The target is a LexA repressor DNA-binding domain-containing protein from Clostridium, possibly one domain of it.

Target sequence: MEKPKLVETAHAILNYIDSYTLEYGYSPTIREIGKAIGLKSTAAVYKHIQRLIRDGYLYKNHTCPRTLVVNKNPNDLLRDFLYRNDFRYKVENSKIIIDLK

Starting nanobody, numbered sequentially like the target: QVQLQESGGGLVQPGGSLRLSCAASGSSIIGYEMGWYRQAPGKQRELVAAINVIGVTTYADSVKGRFTISRDNAKNTVYLQMNSLKPEDTAVYYCTARSYLLYKRYWGQGTQVTVSS

Predicted starting complex, target first:
């Protein structure tokens, strides 16, 4: 099944977790996410996180802080690499066509 | 979906300062890497400064120590403080917003900065 379309708050949370983890090597806490996205209630942040886990965007280890992971399948990882390194590419007929640098 | 409006450009003497603003609408900038690019006549558009979702900044070598990018997520606005301006800084400055998860980038219309005696 395809993942549900991201809403604005969910998009912000996912990008924050992804960027934070890339920079520091571990994920942010719920409190840090709330501060970063401007949600004053940790319960509201937690509700968004639960939905993201339910919808397959996140995974977390229930026993440890800082264990939120953005789920990326191999195609996501490939597109991430191409996009972050400014490759020109397009997706057609279940293929990725890349212009070499 | 994200609309970007630059302001604060103008004519300034060498050694002067300007502060560019980029007001975003249509979506919150919180989930976006924000940045400034510039393009002088006859040249390719080049990166000036970027600030990612968690606040980590990147600068072109030509502007390090003189320019400072910042973001105010509560005001949905990004700034570029430009100090010690030089004639070679003359260009149209463009604000940009990029989402690495959506694989999308948005551009503003640009604001002219002219550094001349």
């Amino acid at each position: 099944m395809e993942k549900p379309k991201l809403v604005e708050t969910a998009h912000a949370i996912l990008n924050y977790i992804d960027s934070y983890t890339l920079e520091y090597g571990y994920s942010p806490t719920i409190r840090e996410i709330g501060k970063a996205i401007g949600l004053k209630s940790t319960a509201a942040v937690y509700k968004h996180i639960q939905r993201l886990i339910r919808d397959g965007y996140l995974y977390k280890n229930h026993t440890c802080p800082r264990t939120l992971v953005v789920n990326k399948n191999p195609n996501d990882l490939l597109r991430d690499f191409l996009y972050r390194n400014d490759f020109r590419y397009k997706v057609e007929n279940s293929k990725i066509i890349i212009d070499l640098k | 979906q994200v609309q970007l409006q630059e302001s604060g450009g103008g004519l300034v003497q060498p050694g002067g300062s300007l502060r560019l603003s980029c007001a975003a609408s249509g979506s919150s900038i919180i989930g976006y890497e924000m940045g400034w690019y510039r393009q002088a006549p006859g040249k390719q558009r080049e990166l000036v400064a970027a600030i990612n979702v968690i606040g980590v900044t990147t600068y072109a070598d030509s502007v390090k120590g003189r320019f400072t990018i910042s973001r105010d997520n509560a005001k949905n606005t990004v700034y570029l403080q430009m100090n010690s301006l030089k004639p070679e800084d003359t260009a149209v400055y463009y604000c940009t917003a990029r989402s690495y998860l959506l694989y999308k980038r948005y551009w503003g219309q640009g604001t002219q900065v002219t550094v001349s005696s």

All structures and effects on binding were computed, not measured by experiment.

## Design 1

The binder took Y32->S in CDR1 and R105->L in CDR3. Seemingly, its predicted affinity was lower than the starting design's. Y32 had rested against target H11 and R105 had grazed target Y83, but neither replacement held a steady contact. Losing the aromatic ring may have mattered, though the changes were not separated.

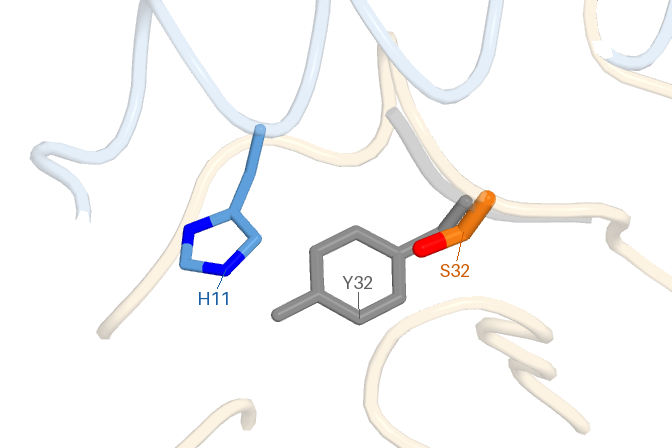
Y32->S beside target H11, with the old side chain gray, the new one orange and target residues blue. Only one of the repeated predictions is pictured each time, with dashes for its possible hydrogen bonds; only those that persist from model to model count as bonds in the text.

## Design 2

Following V56->T in CDR2 and R105->L, the binder was predicted to bind about as strongly as before. Threonine, similar in shape to valine, still leaned on target E23, and leucine skimmed target Y83 as arginine had. This tolerance of L105 pointed to Y32->S as the likelier cost in design 1.

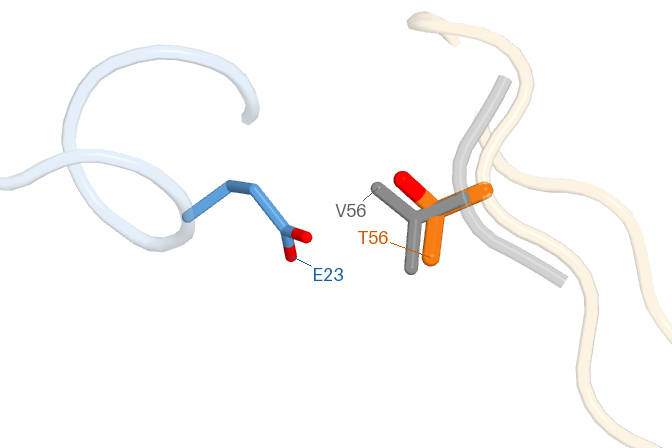
V56->T beside target E23.

## Design 3

In silico, Y103->W in CDR3 raised affinity. Tyrosine had lain against target R79, D80 and Y83. Tryptophan kept these, reached target K3 and D76, and hydrogen-bonded to D80, while the binder's L101 backbone bonded to K3. The larger ring probably covered this surface more fully. This became the running best.

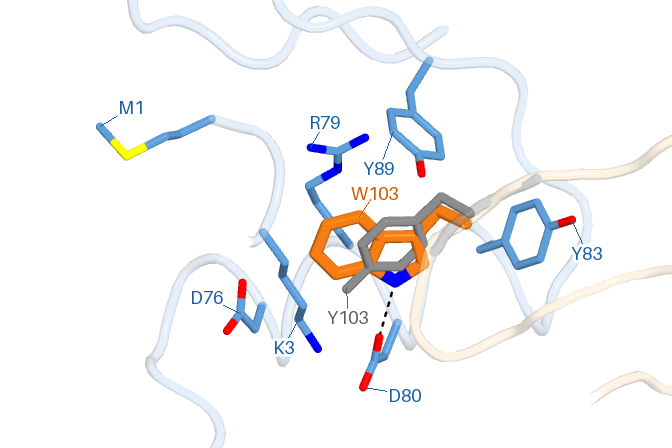
Y103->W among target K3, D76, R79, D80 and Y83.

## Design 4

What S28->N in CDR1 and Y100->W in CDR3 did to predicted binding was improve it. N28 added a side-chain hydrogen bond to serine's backbone bond with target E8. Y100 had touched target Y83 and R84, whereas W100 settled among D18, V70, K72, D76, D80 and Y83, hydrogen-bonding to N15, D18 and, through its backbone, R79. Either change could have helped, and both were carried forward.

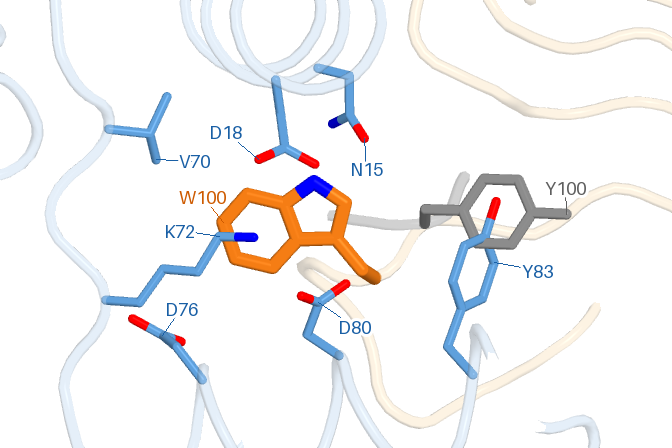
Y100->W among target N15, D18, V70, K72, D76, D80 and Y83.

## Design 5

N28->L and G31->L, both in CDR1, were evaluated together. Predicted verdict: neutral. L28 gave up asparagine's hydrogen bonds to target E8. L31 filled space that glycine had left beside target E8, H11 and A12, and its backbone bonded to N15. Gains and losses may have cancelled, and neither change was kept.

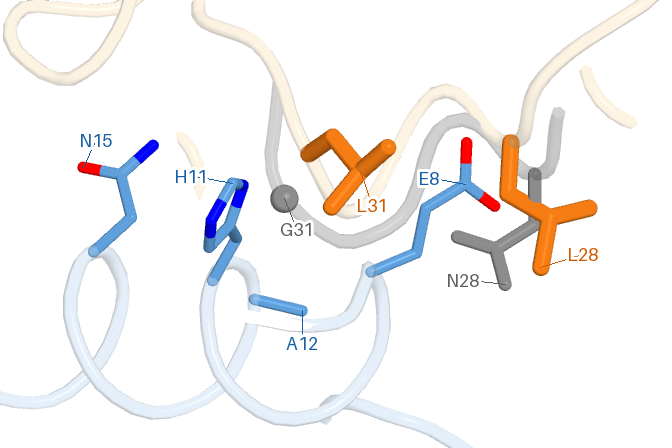
G31->L and N28->L near target E8, H11, A12 and N15.

## Design 6

With R98->Y and W100->D in CDR3, predicted affinity appeared far below that of the running best. Y98 lost arginine's hold on target Y83. D100 formed a salt bridge with target R79, but surrendered most of tryptophan's contacts and sat near the like-charged D18. Lost packing and repulsion plausibly contributed, although neither change was isolated.

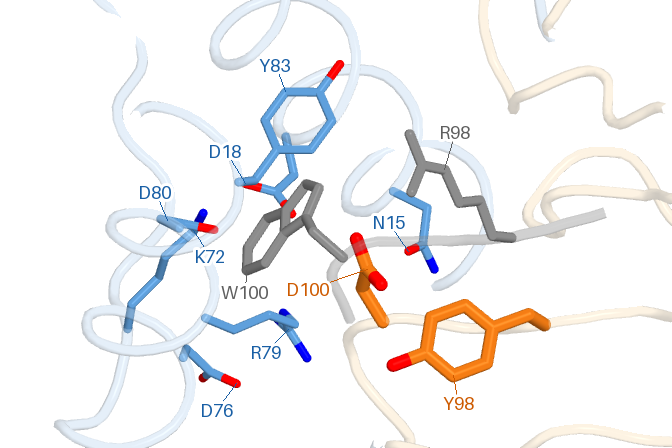
W100->D and R98->Y near target D18, R79 and Y83.

## Design 7

Following G31->Y and CDR3's L101->E, the binder was predicted to bind far more weakly. G31 had brushed target H11, A12 and N15, and L101 had nestled against L6, H11 and L14. The variant could not be placed reliably, so crowding by tyrosine or a charge in a hydrophobic patch remained only possible explanations.

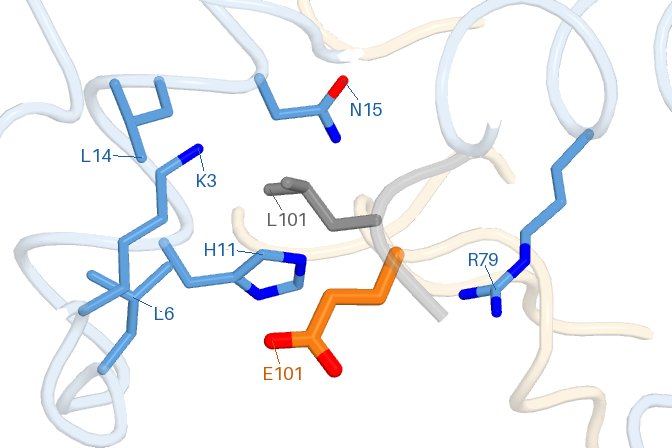
L101->E near target L6, H11 and L14.

## Design 8

In silico, L102->F in CDR3 lowered affinity. Leucine had only fleeting contact with target E2, R79 and Y89. Phenylalanine leaned on target H11, but the binder's W100 lost contacts with D76 and R79, and its W103 lost a backbone bond to Y89. The ring may have unsettled its neighbors.

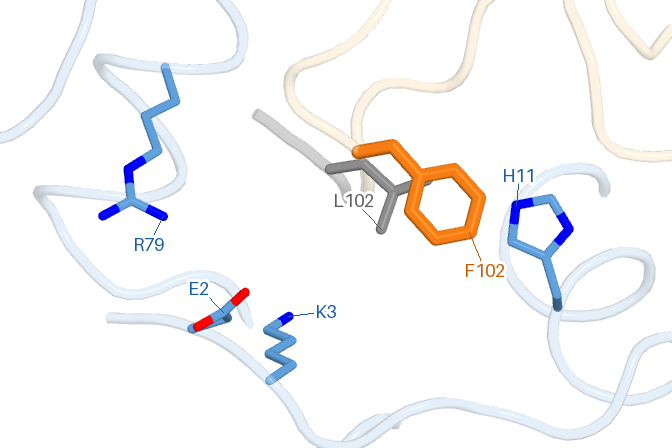
L102->F near target E2, H11 and R79.

## Design 9

What L101->I did to predicted binding was essentially nothing. The side chain traded target L6 and H11 for N15 and D18 while staying against L14. A similarly sized hydrophobic residue apparently served equally well, and leucine stayed.

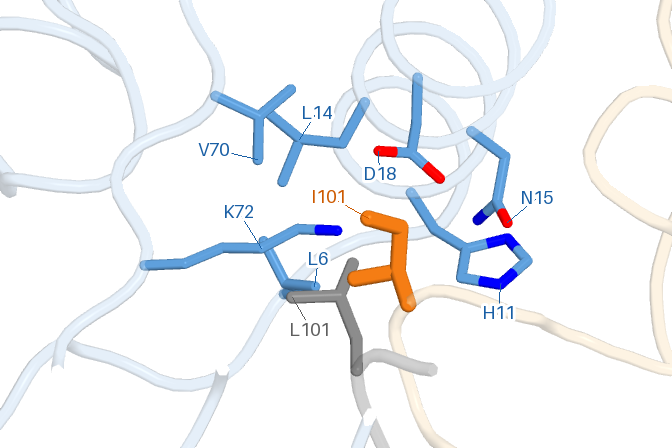
L101->I among target L6, H11, L14, N15 and D18.

## Design 10

R98->L was evaluated alone. Predicted verdict: a large loss. Leucine still touched target Y83 but could not reproduce arginine's hydrogen bond to its backbone. The binder's E33 and S99 also lost bonds, to target Y83 and N15 respectively. Position 98 seemed to need polar bonding as well as packing.

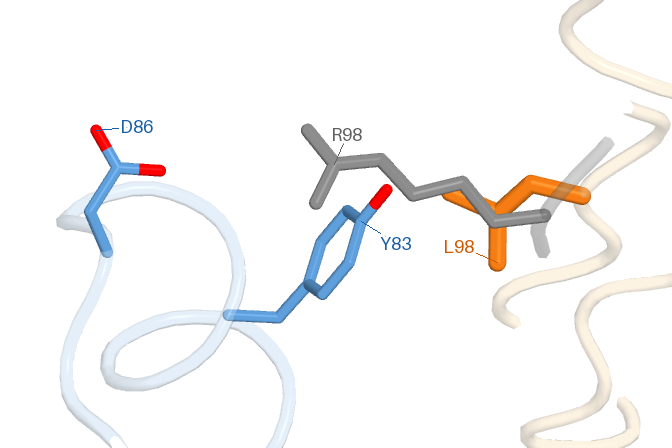
R98->L near target Y83 and D86.

## Design 11

Seemingly, the W103->K variant's predicted affinity was far lower than the running best's. In that design's model, W103 had lain against target E2, L78, R79, Y89, V91 and I96, with a backbone bond to Y89. Lysine merely grazed target Y83. A flexible, charged chain was probably a poor substitute for a broad ring on this partly hydrophobic surface.

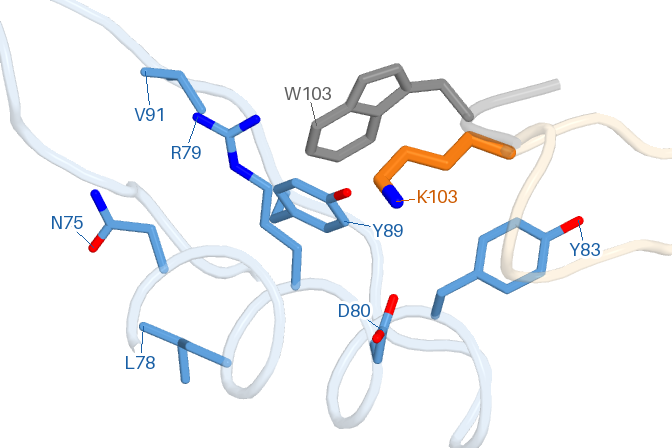
W103->K near target L78, R79, Y83, Y89 and V91.

## Design 12

Following S27->I in CDR1 and R105->M, the binder was expected to bind about as strongly as before. Isoleucine lost serine's hydrogen bond to target E8, and the binder's N28 loosened there too. Methionine dropped arginine's marginal contact with target D86. These contacts appeared dispensable here, but neither change was kept.

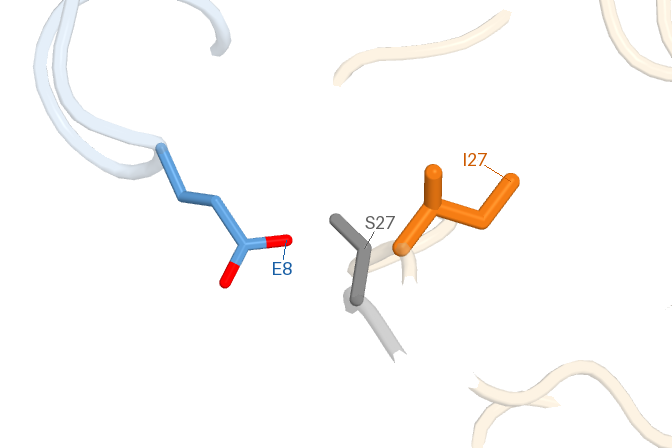
S27->I beside target E8.

## Design 13

In silico, R98->Y with L101->W raised affinity. Y98 exchanged arginine's bond to the target Y83 backbone for one to D80, and lay against Y83 and R84. W101 kept leucine's contacts with target L6, H11 and L14 and extended to K3, P4 and Y57, plausibly filling the patch better. The binder's E33 gained a salt bridge with target R84.

Both changes entered the running best, with the credit unresolved. Since Y98 also appeared in design 6, that loss probably owed much to D100.

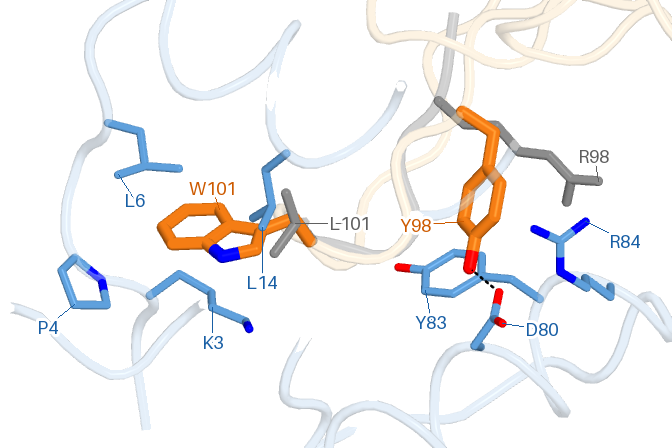
L101->W and R98->Y among target K3, P4, L6, L14, D80, Y83 and R84.

## Design 14

What V53->L in CDR2 and W100->H did to predicted binding was reduce it greatly. L53 kept valine's contacts with target N15 and Y16. H100 only skimmed target N15, D18, K72 and D80, losing tryptophan's hydrogen bonds and broad packing. The smaller ring was the likelier cause, though it was not tested alone.

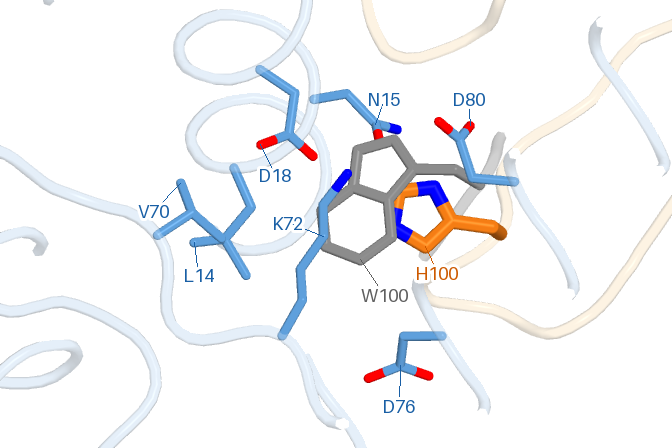
W100->H among target L14, N15, D18, V70, K72, D76 and D80.

## Design 15

Y32->A was paired with S99->D in CDR3. Predicted verdict: a large loss. Y32 had covered target H11, and S99 had hydrogen-bonded to H11 and N15. No dependable binding geometry emerged for the variant. Removing the ring or introducing a charge could each have disrupted this area.

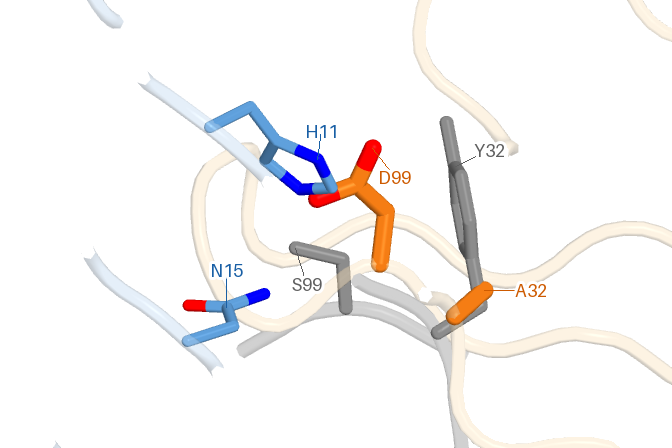
S99->D and Y32->A near target H11 and N15, with the variant laid onto the earlier design's pose.

## Design 16

Seemingly, R105->P left predicted affinity lower than the running best's. By now R105 hydrogen-bonded to the target Y83 backbone. Proline still touched Y83 but lost that bond, and the binder's framework Y37 lost its bond to target D86. Leucine and methionine had been tolerated in earlier designs, so proline's rigidity or arginine's newer role may explain the difference.

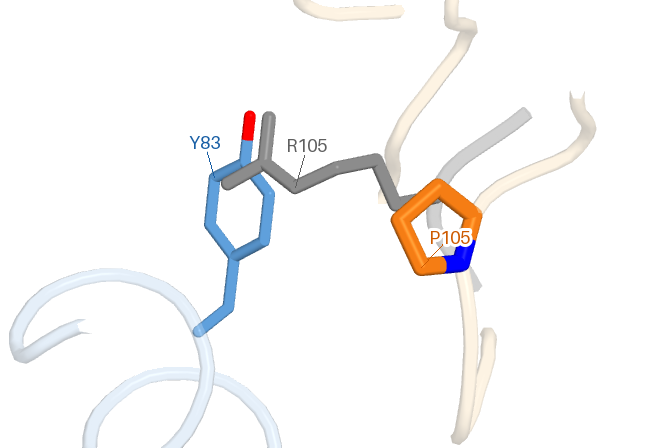
R105->P beside target Y83.

## Design 17

Following W100->Y and L102->P, the binder was predicted to bind far more weakly. Y100 kept target K72 and D80 and bonded to the D76 backbone, but lost L14, V70 and the bonds to N15 and D18. P102 pressed on target H11, which leucine had only brushed. Poorer filling at 100, a distorted loop or both could have been responsible.

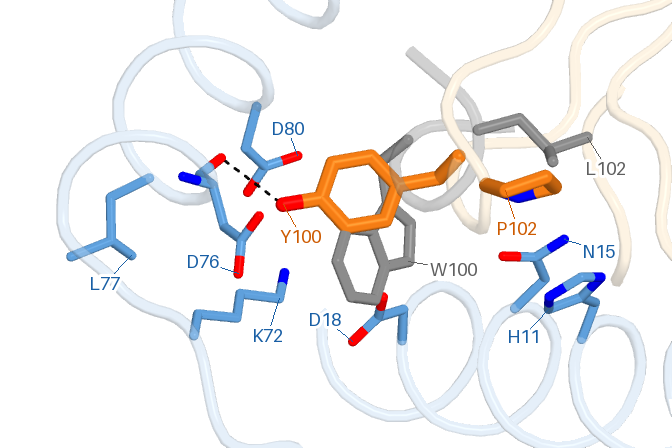
W100->Y and L102->P near target H11, N15, D18, K72, D76 and D80.

## Design 18

In silico, S27->R with E33->W in CDR1 sharply lowered affinity. Despite its opposite charge, R27 scarcely reached target E8, to which serine had bonded. W33 lost glutamate's salt bridge with target R84. Since S27 had proved replaceable in design 12, position 33 was the stronger suspect, though this remained untested.

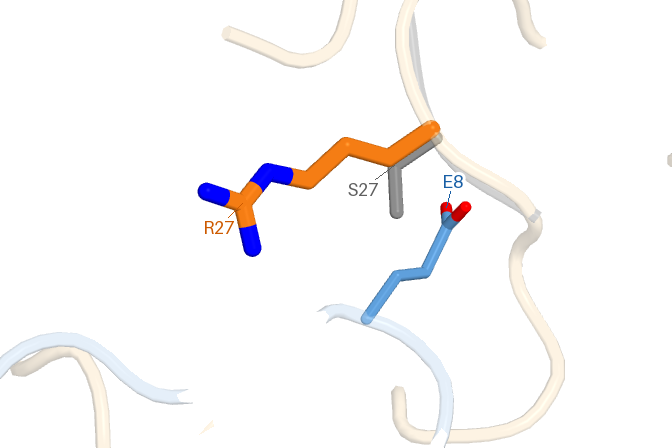
S27->R beside target E8.

## What the predictions favor

The best overall was design 13, carrying S28->N, R98->Y, Y100->W, L101->W and Y103->W. Its interface was confidently modelled, and its predicted binding was far better than the starting design's.

Final sequence: QVQLQESGGGLVQPGGSLRLSCAASGSNIIGYEMGWYRQAPGKQRELVAAINVIGVTTYADSVKGRFTISRDNAKNTVYLQMNSLKPEDTAVYYCTAYSWWLWKRYWGQGTQVTVSS

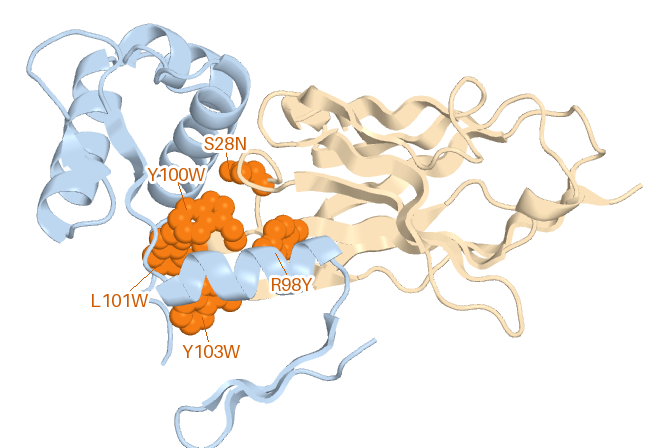
The final complex, with the target pale blue, the binder pale orange and side chains that differ from the start as orange spheres.

The predictions favored an aromatic CDR3 whose large rings combined packing with hydrogen bonding. W100 spanned target L14, V70 and K72 and bonded to N15 and D18. Position 101 suited a hydrophobic residue against target L14, with tryptophan also reaching P4, L6 and Y57. W103 lay by target R79 in each successive running best, although its other partners shifted. Position 98 fared best with arginine or tyrosine, which could both hydrogen-bond and lie against target Y83.

Around this core, the favored design kept the binder's Y32 and small, polar S99 at target H11, and its acidic E33 opposite target R84. The hydrophobic CDR2 residues V53 and I54 covered the target helix from N15 to E23. Binder positions 27, 28 and 56 seemed more forgiving.

The predictions argued against smaller residues at 100, lysine at 103, leucine at 98, phenylalanine at 102 and proline at 105. Acidic residues at 99 to 101, small residues at 32, tyrosine at 31, tryptophan at 33 and proline at 102 also looked unfavorable, but were seen only alongside other changes.